Redesigning a minibinder for an archaeal RidA family protein

The target is a RidA family protein from Archaea: MEKQVIQIGGEKLYGPYSPGIKSYGIIWLSGQIAPESGDDTASQTKGALDKIDALLAAAGVDKNAVCFAQILLDDIEDFAAMNEVYGSWVEEMENKPARAAFEAGALPAKAKVEIVIQAIDSNCCE

The starting minibinder is: SREEELDRLIAEYKELEQALANPDLSREELIAIARELHRINRELVKLAPRIKGREREAAVMLMYAIHESEQLIWARMKAKGWKYSYKDL

Predicted structure:
């Protein structure tokens, strides 16, 4: 089916992007950051993943639908801290997502981590 | 039913929100509230894809409300000089 915006509540979007897009069962989420969740990478990783969980729920799936996670770090030395939180997030998944993780030159709002998710709704054609 | 489960989670959240209104909570009391918020969010993650319409919207909005309450806990911990991290949950 045609492209649908994934959004929270009924409010219109004002930025030059959608929070998420669902098209033909493919789910594309905008990168999520959570600088408000704490000063450290582990806390910001949890906050970003919590926002991703909410967007996946709004799209009608849970995190088991996730196929790919791209993790952008402000500092690659924070990989272990990020990976501890991410590891807990995927621990109970039957099939863990493919993943890329790397250091970015800078992240929005001076975030320590940004997470980009792609997922697939296996029930899209009902 | 799934709708009854959602109503129970909303009620549990409302009690935690009321408890957070107390400005004199100890570090341990704030952590206990954060742990309960985390538990409710995990239940919502499992529940929300299995409900539809206004109930799903309410569940998702509750997930965001929980995030805001956790942000408030972090801010209060920081103002007091109390350490707070994901590992406390």
């Amino acid at each position: 089916m045609e492209k649908q915006v994934i959004q929270i509540g009924g409010e219109k979007l004002y930025g030059p992007y959608s929070p998420g897009i669902k098209s033909y069962g493919i789910i594309w989420l905008s990168g999520q950051i959570a600088p408000e969740s704490g000063d450290d990478t582990a806390s910001q990783t949890k906050g970003a993943l919590d926002k991703i969980d909410a967007l996946l729920a709004a799209a009608g799936v849970d995190k088991n639908a996730v196929c790919f996670a791209q993790i952008l770090l402000d500092d690659i030395e924070d990989f272990a801290a990020m990976n501890e939180v991410y590891g807990s997030w995927v621990e109970e998944m039957e099939n863990k997502p493919a993943r890329a993780a790397f250091e970015a030159g800078a992240l929005p709002a001076k975030a320590k981590v940004e997470i980009v998710i792609q997922a697939i709704d296996s029930n899209c054609c009902e | 039913s799934r709708e009854e489960e959602l109503d129970r989670l909303i009620a549990e959240y409302k009690e935690l929100e009321q408890a957070l209104a107390n400005p004199d909570l100890s570090r341990e009391e704030l952590i206990a509230i954060a742990r309960e918020l985390h538990r409710i969010n995990r239940e919502l993650v499992k529940l929300a894809p299995r409900i539809k319409g206004r109930e799903r919207e309410a569940a998702v909005m509750l997930m965001y409300a929980i995030h805001e309450s956790e942000q408030l806990i972090w801010a209060r911990m920081k103002a007091k000089g109390w350490k707070y991290s994901y590992k406390d949950l």

All structures and binding outcomes here are computed predictions, not laboratory measurements.

Problem 1. The starting design is the first reference, the design a variant must beat. Its Val60, in helix 3, rests against target Ile8, Ala57 and Ala58. Would you keep the Val60→Glu variant or drop it?

Solution. Drop it; predicted binding suffers badly. No reliable bound arrangement emerges, probably because this nonpolar patch offers a carboxylate nothing in exchange for the water it must shed.

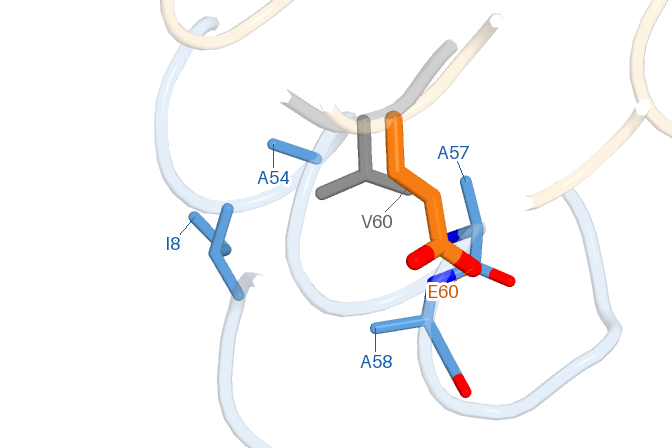
Val60→Glu beside target Ile8, Ala54, Ala57 and Ala58, with the old side chain gray, the new one orange and target residues blue. Throughout, dashed lines are the polar contacts of just the one model drawn; the text counts only contacts that most of the models share.

Problem 2. Binder His38, in helix 2, just grazes target Lys46. What is the net effect of His38→Lys?

Solution. Essentially no net effect is predicted, and the reference stands. The new lysine lies against target Lys46, and binder His67 adds packing with target Glu36, but these contacts apparently bring little.

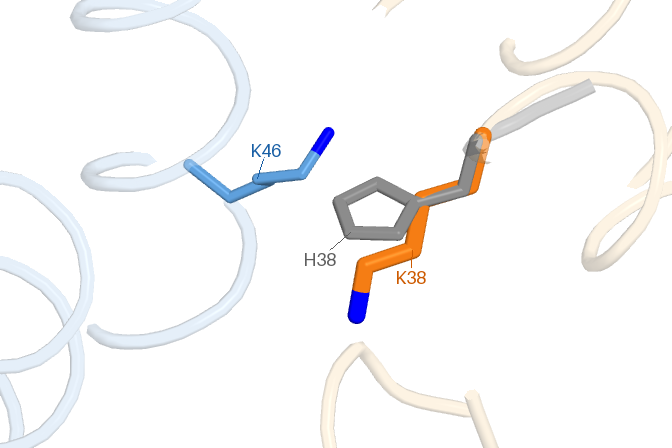
His38→Lys beside target Lys46.

Problem 3. In binder helix 3, Val60 covers the nonpolar patch, while Glu70 and Lys78 form salt bridges with target Lys46 and Asp39, respectively. You only have budget for improvements. Does Val60→Gly + Glu70→Asn + Lys78→Leu qualify?

Solution. It doesn't; predicted binding goes down sharply. The binder's placement becomes uncertain. Lost packing, a helix loosened by glycine and the removal of the charge pairs could each contribute.

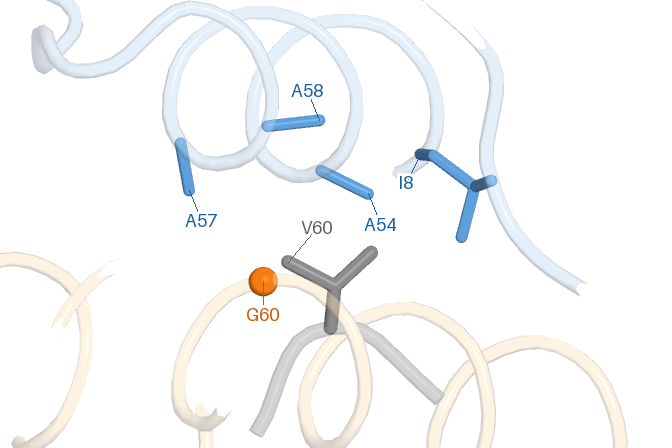
Val60→Gly with target Ile8, Ala54, Ala57 and Ala58.

Problem 4. Binder Trp74, in helix 3, lies on the target loop of Ser37, Gly38 and Asp39. Would you keep Trp74→Tyr or drop it?

Solution. Either way; modelled binding hardly shifts, so the reference stays. Tyrosine still covers target Ser37 and Gly38 and adds hydrogen bonds to Asp39, including its backbone. These may simply compensate for the smaller ring.

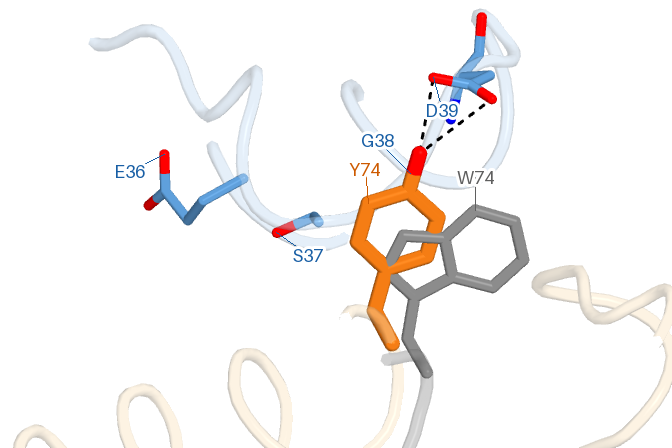
Trp74→Tyr with target Ser37, Gly38 and Asp39.

Problem 5. In binder helix 3, Arg56 brushes target Ala57, Ala59 and Gly60, and Met63 presses on target Asp53 and Ala54. Binder loop residue Ser85 skims target Ser43. What is the net effect of Arg56→Leu + Met63→Leu + Ser85→Asn?

Solution. A large net loss in predicted binding, with no dependable model of the complex. Branched leucine may fit poorly where flexible methionine lies, but no replacement can be blamed individually.

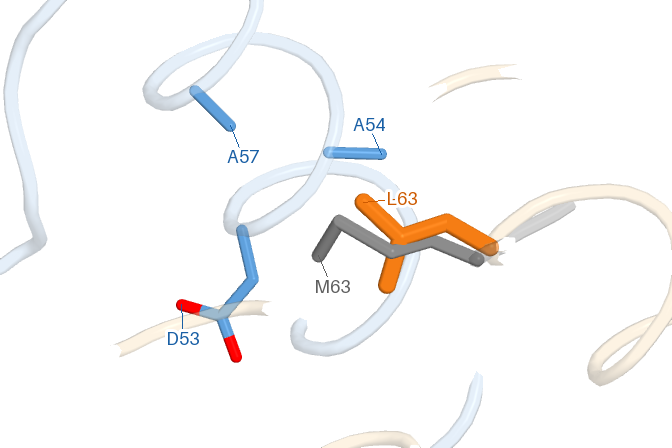
Met63→Leu, overlaid on the reference's pose, with target Asp53, Ala54 and Ala57.

Problem 6. Binder Arg56 makes only glancing contact, whereas Tyr86, in the binder's tail loop, nestles against target Ala42, Lys46 and Val85. Does Arg56→Ile + Tyr86→Arg qualify as an improvement?

Solution. It doesn't; computed binding drops steeply. No clear docking position is found. Trading an aromatic ring for a positive charge near target Lys46 is a plausible cause, though losing binder Arg56, as in trial 5, may also matter.

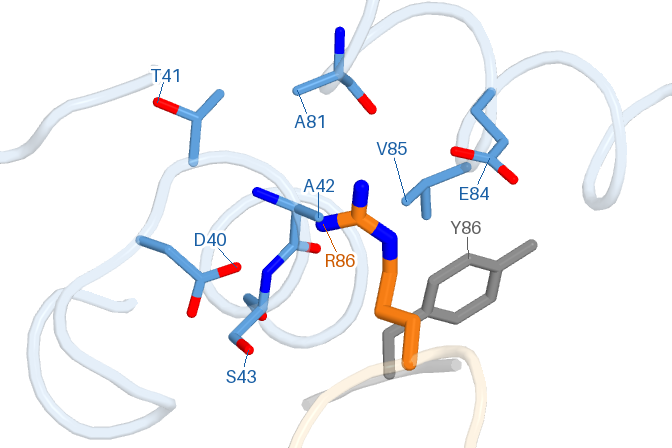
Tyr86→Arg, overlaid on the reference's pose, with target Ala42, Ser43, Glu84 and Val85.

Problem 7. Binder His67, in helix 3, hydrogen-bonds to target Glu36 and sits against Gly47 and Lys51. Would you keep His67→Gly or drop it?

Solution. Drop it; predicted binding suffers greatly, and the binder cannot be placed with confidence. Glycine probably leaves a gap in the middle of the interface and makes the helix less stable.

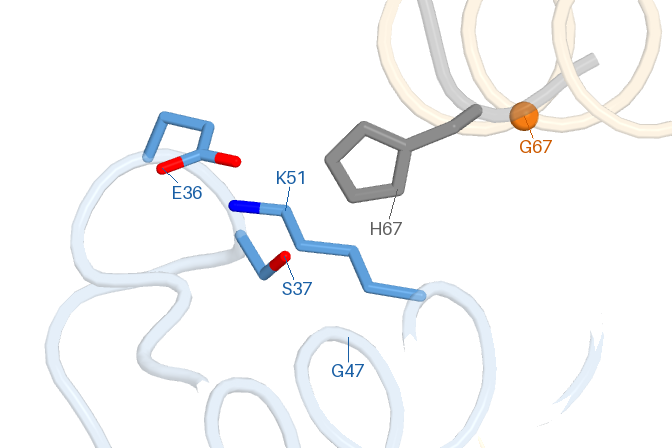
His67→Gly with target Glu36, Gly47 and Lys51.

Problem 8. Binder Asn41, in helix 2, scarcely reaches target Asp50, and binder Trp74 covers target Ser37 through Asp39. What is the net effect of Asn41→Phe + Trp74→Tyr?

Solution. A net gain in predicted binding, and both replacements enter the reference. Phe41 lies across target Asp50 and Asp53, while Tyr74 repeats its contacts from trial 4. Since tyrosine alone changes little, phenylalanine probably supplies the gain by covering more of the target helix. Even acidic residues have carbon atoms to pack against.

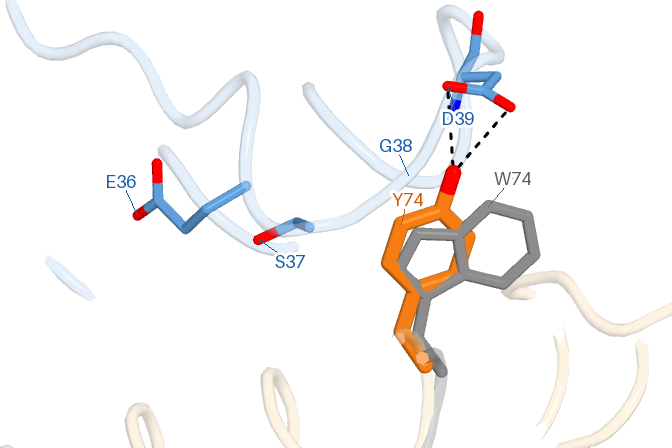
Trp74→Tyr beside target Glu36, Ser37, Gly38 and Asp39.

Problem 9. Binder Val60 meets target Ile8, Ala57 and Ala58, and Gln71, further along helix 3, leans on target Glu36. With budget only for gains, would you fund Val60→Trp + Gln71→Thr?

Solution. No; expected binding falls a long way, and no convincing complex emerges. Tryptophan is probably too bulky for the valine's site, although threonine, a poor helix former, may share the blame.

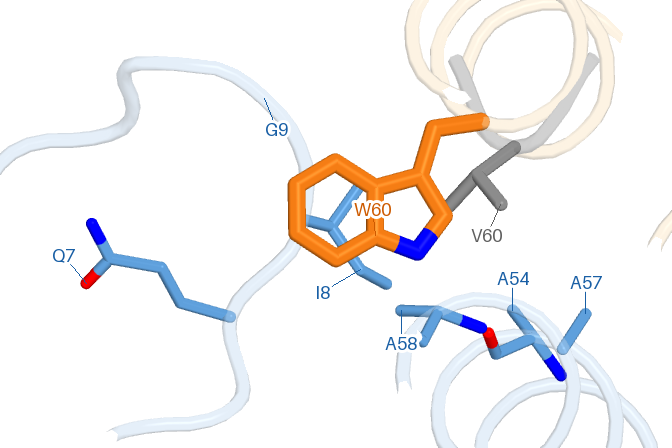
Val60→Trp, overlaid on the reference's pose, with target Ile8, Ala54, Ala57 and Ala58.

Problem 10. Binder Gln71 still rests on target Glu36. Would you keep Gln71→Asn or drop it?

Solution. Either way; predicted binding is about level, and the reference is unchanged. The shorter amide retains the Glu36 contact and hydrogen-bonds to target Ser37, while binder Tyr86 loses its packing with target Ala42. The changes may cancel.

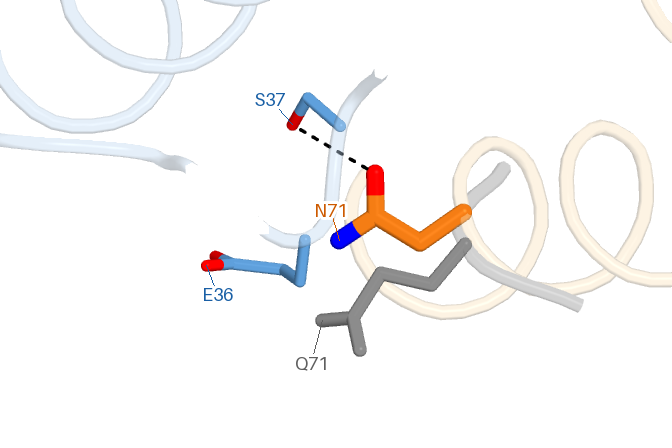
Gln71→Asn with target Glu36 and Ser37.

Problem 11. Binder Phe41 spans target Asp50 and Asp53. What is the net effect of Phe41→Tyr?

Solution. A large net loss in modelled binding. Tyrosine touches target Asp50 and hydrogen-bonds to its backbone but leaves Asp53, while binder Pro49 picks up target Ala57. Accommodating the hydroxyl may displace the ring, costing more than the hydrogen bond returns.

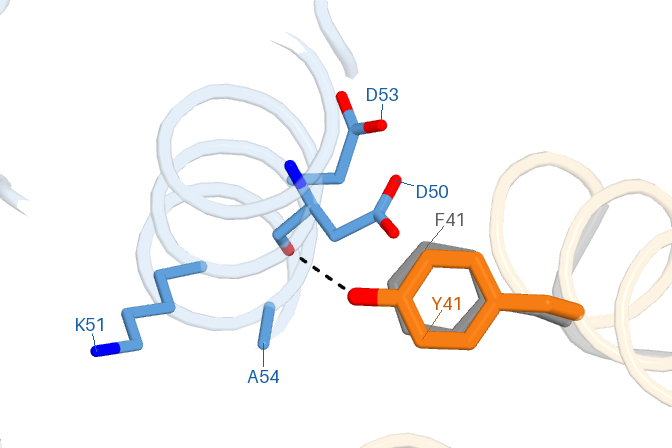
Phe41→Tyr with target Asp50, Lys51, Asp53 and Ala54.

Problem 12. Binder Gln71 touches target Glu36, while binder Arg42 in helix 2 and Met77 in helix 3 have no lasting target contact. Does Arg42→Lys + Gln71→Asp + Met77→Ala qualify as an improvement?

Solution. It qualifies; predicted binding goes up, and this becomes the reference. Asp71 packs and hydrogen-bonds with target Ser37, despite the like charge of nearby Glu36, while Lys42 and Ala77 stay off the interface. Binder Val60 gains target Ala54, and binder His67 moves its hydrogen bond from target Glu36 to Asp50. Binder Tyr74 and Tyr86 give up contacts with target Ser37 and Ser43, respectively. Helix 3 may be seated better, but the credit cannot be divided among the replacements.

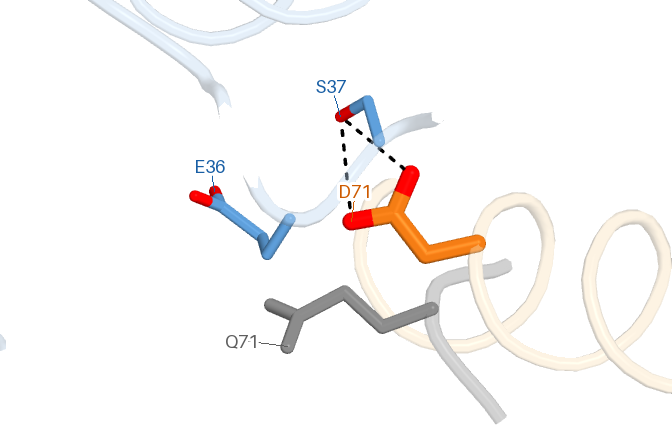
Gln71→Asp with target Glu36 and Ser37.

Problem 13. Binder Phe41 covers target Asp50 and Asp53, and binder Asp71 engages target Ser37. Binder Tyr86 now touches target Ala42, Glu84 and Val85, hydrogen-bonding to Glu84. Would you keep Phe41→Arg + Asp71→Lys + Tyr86→Leu or drop it?

Solution. Drop it; computed binding suffers severely. Arg41 forms a salt bridge with target Asp50 but approaches the positive Lys46. Lys71 meets target Glu36 and leaves Ser37, and Leu86 touches target Ala42, Lys46 and Val85. Binder Val60, Met63 and His67 all lose some packing, which may outweigh the new charge pair.

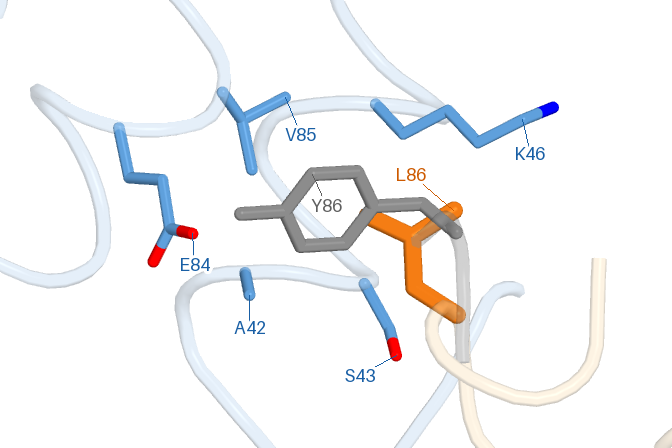
Tyr86→Leu with target Ala42, Lys46, Glu84 and Val85.

Problem 14. Binder Val60 fits among target Ile8, Ala54, Ala57 and Ala58. Binder Glu70 pairs with target Lys46, close to the negative Asp50. What is the net effect of Val60→Ile + Glu70→Phe?

Solution. A large net loss is predicted. Ile60 no longer contacts target Ala54, and Phe70 lies on target Lys46 without a salt bridge. Either the missing charge pair or a poorer fit at position 60 could be responsible.

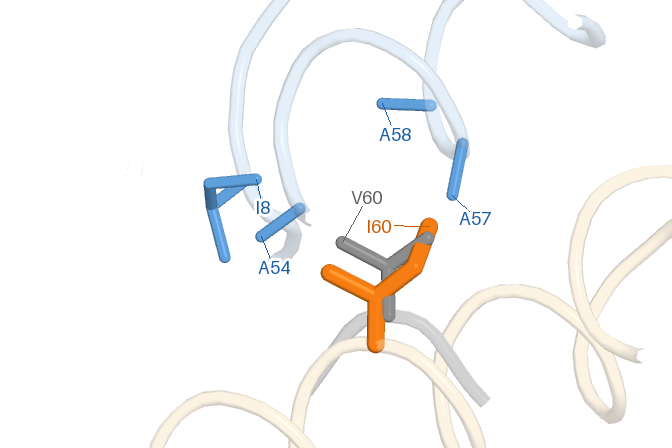
Val60→Ile with target Ile8, Ala54, Ala57 and Ala58.

Problem 15. Binder Pro49, in helix 2, abuts target Gly60, Val61 and Asp62. Binder Met63 covers target Asp53, Ala54 and Ala57, and binder His67 contacts target Gly47, Asp50 and Lys51. Does Pro49→Gly + Met63→Arg + His67→Ser earn a place in a budget reserved for gains?

Solution. It doesn't; predicted binding goes far down, leaving no trustworthy bound structure. Glycine and serine probably remove packing, while arginine brings charge to a partly nonpolar site. Their separate effects are unknown.

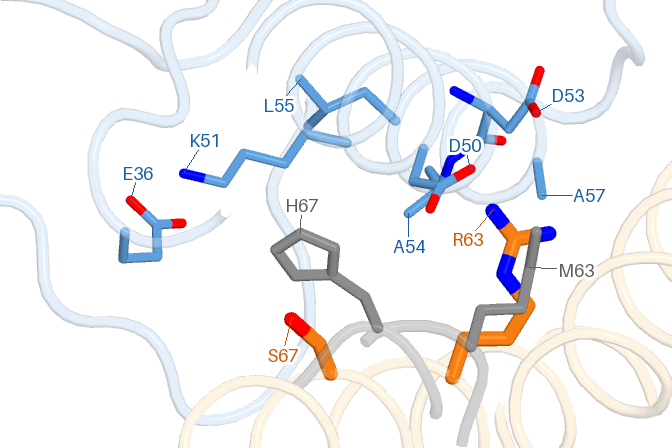
Met63→Arg + His67→Ser with target Glu36, Asp50, Lys51, Asp53, Ala54 and Ala57.

Problem 16. Binder Phe41 rests on target Asp50 and Asp53, binder Glu70 pairs with target Lys46, and binder Tyr86 hydrogen-bonds to target Glu84. Would you keep Phe41→His + Glu70→Asp + Tyr86→Phe or drop it?

Solution. Drop it; modelled binding suffers. His41 retains the packing and adds a hydrogen bond to target Asp53, and Asp70 preserves the salt bridge. Phe86 packs as before but cannot hydrogen-bond to Glu84, and binder His67 switches from target Asp50 back to Glu36. The missing hydroxyl or the more polar ring at position 41 might explain the decline.

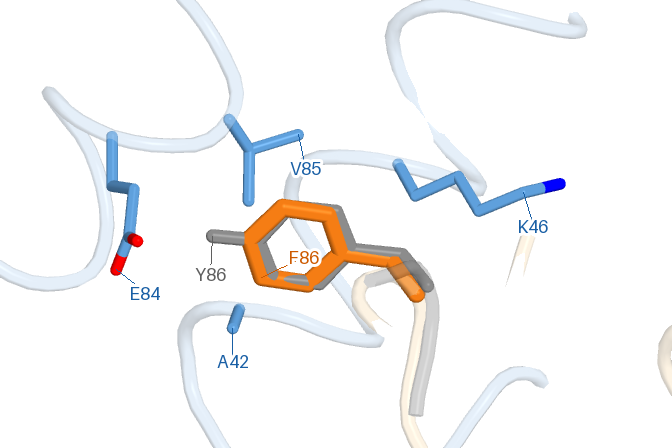
Tyr86→Phe with target Ala42, Lys46, Glu84 and Val85.

Problem 17. Binder Ser85, in the tail loop, now makes no persistent target contact. What is the net effect of Ser85→Gly?

Solution. A net gain in predicted binding, so glycine joins the reference. It only grazes target Ser43. Binder Pro49 gains target Ala57, and binder Tyr74 regains target Ser37 and the Asp39 backbone while losing a hydrogen bond to Asp40. Binder His67 releases target Asp50. Glycine's own contact does not explain the gain; its flexibility may let the tail settle more comfortably.

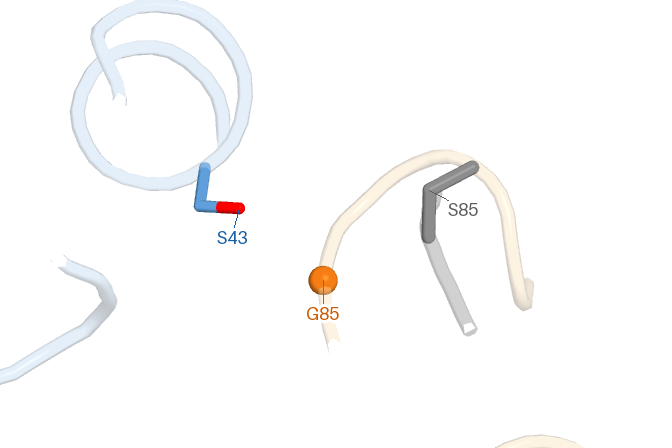
Ser85→Gly beside target Ser43.

The best design overall carries Asn41→Phe + Arg42→Lys + Gln71→Asp + Trp74→Tyr + Met77→Ala + Ser85→Gly and is predicted to bind far better than the start: SREEELDRLIAEYKELEQALANPDLSREELIAIARELHRIFKELVKLAPRIKGREREAAVMLMYAIHESEDLIYARAKAKGWKYGYKDL

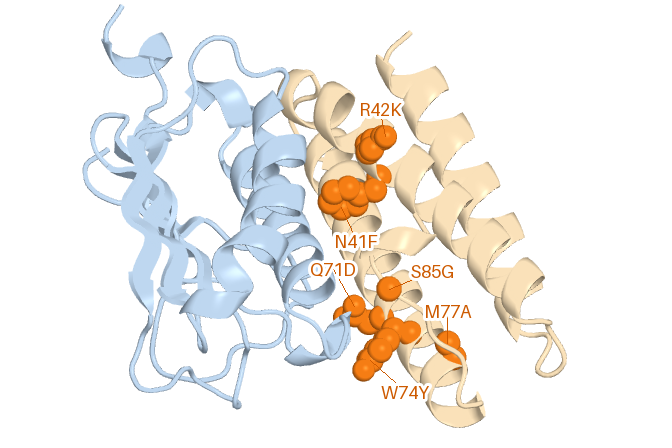
The final complex, with the target pale blue, the binder pale orange and side chains that differ from the start as orange spheres.

The predictions favor a binder that fits closely along the target helix running through Lys46 to Ala58. At binder position 60, compact, nonpolar valine suits the patch of target Ile8, Ala54, Ala57 and Ala58, with binder Met63 and Tyr64 alongside. Binder His67 covers target Gly47 and Lys51, and this packing seems more important than its shifting hydrogen bonds. From helix 2, phenylalanine is favored at position 41, over target Asp50 and Asp53, with binder Val45 and Pro49 extending the contact.

Around that core, the favored design pairs an acidic Glu70 with target Lys46 and a short, polar Asp71 with target Ser37. Position 74 accepts tryptophan or tyrosine over the target's Gly38 loop. In the tail, flexible Gly85 precedes aromatic Tyr86, which meets target Ala42, Lys46 and Val85, with binder Leu89 also against Lys46.

The predictions argue most directly against glutamate at binder position 60, glycine at 67 and tyrosine at 41. Resizing Val60 or replacing Met63, Glu70 or Tyr86 also looks risky, though that evidence comes only from combined replacements. An added hydrogen bond or salt bridge does not ensure better predicted binding, so check what packing is given up to make it.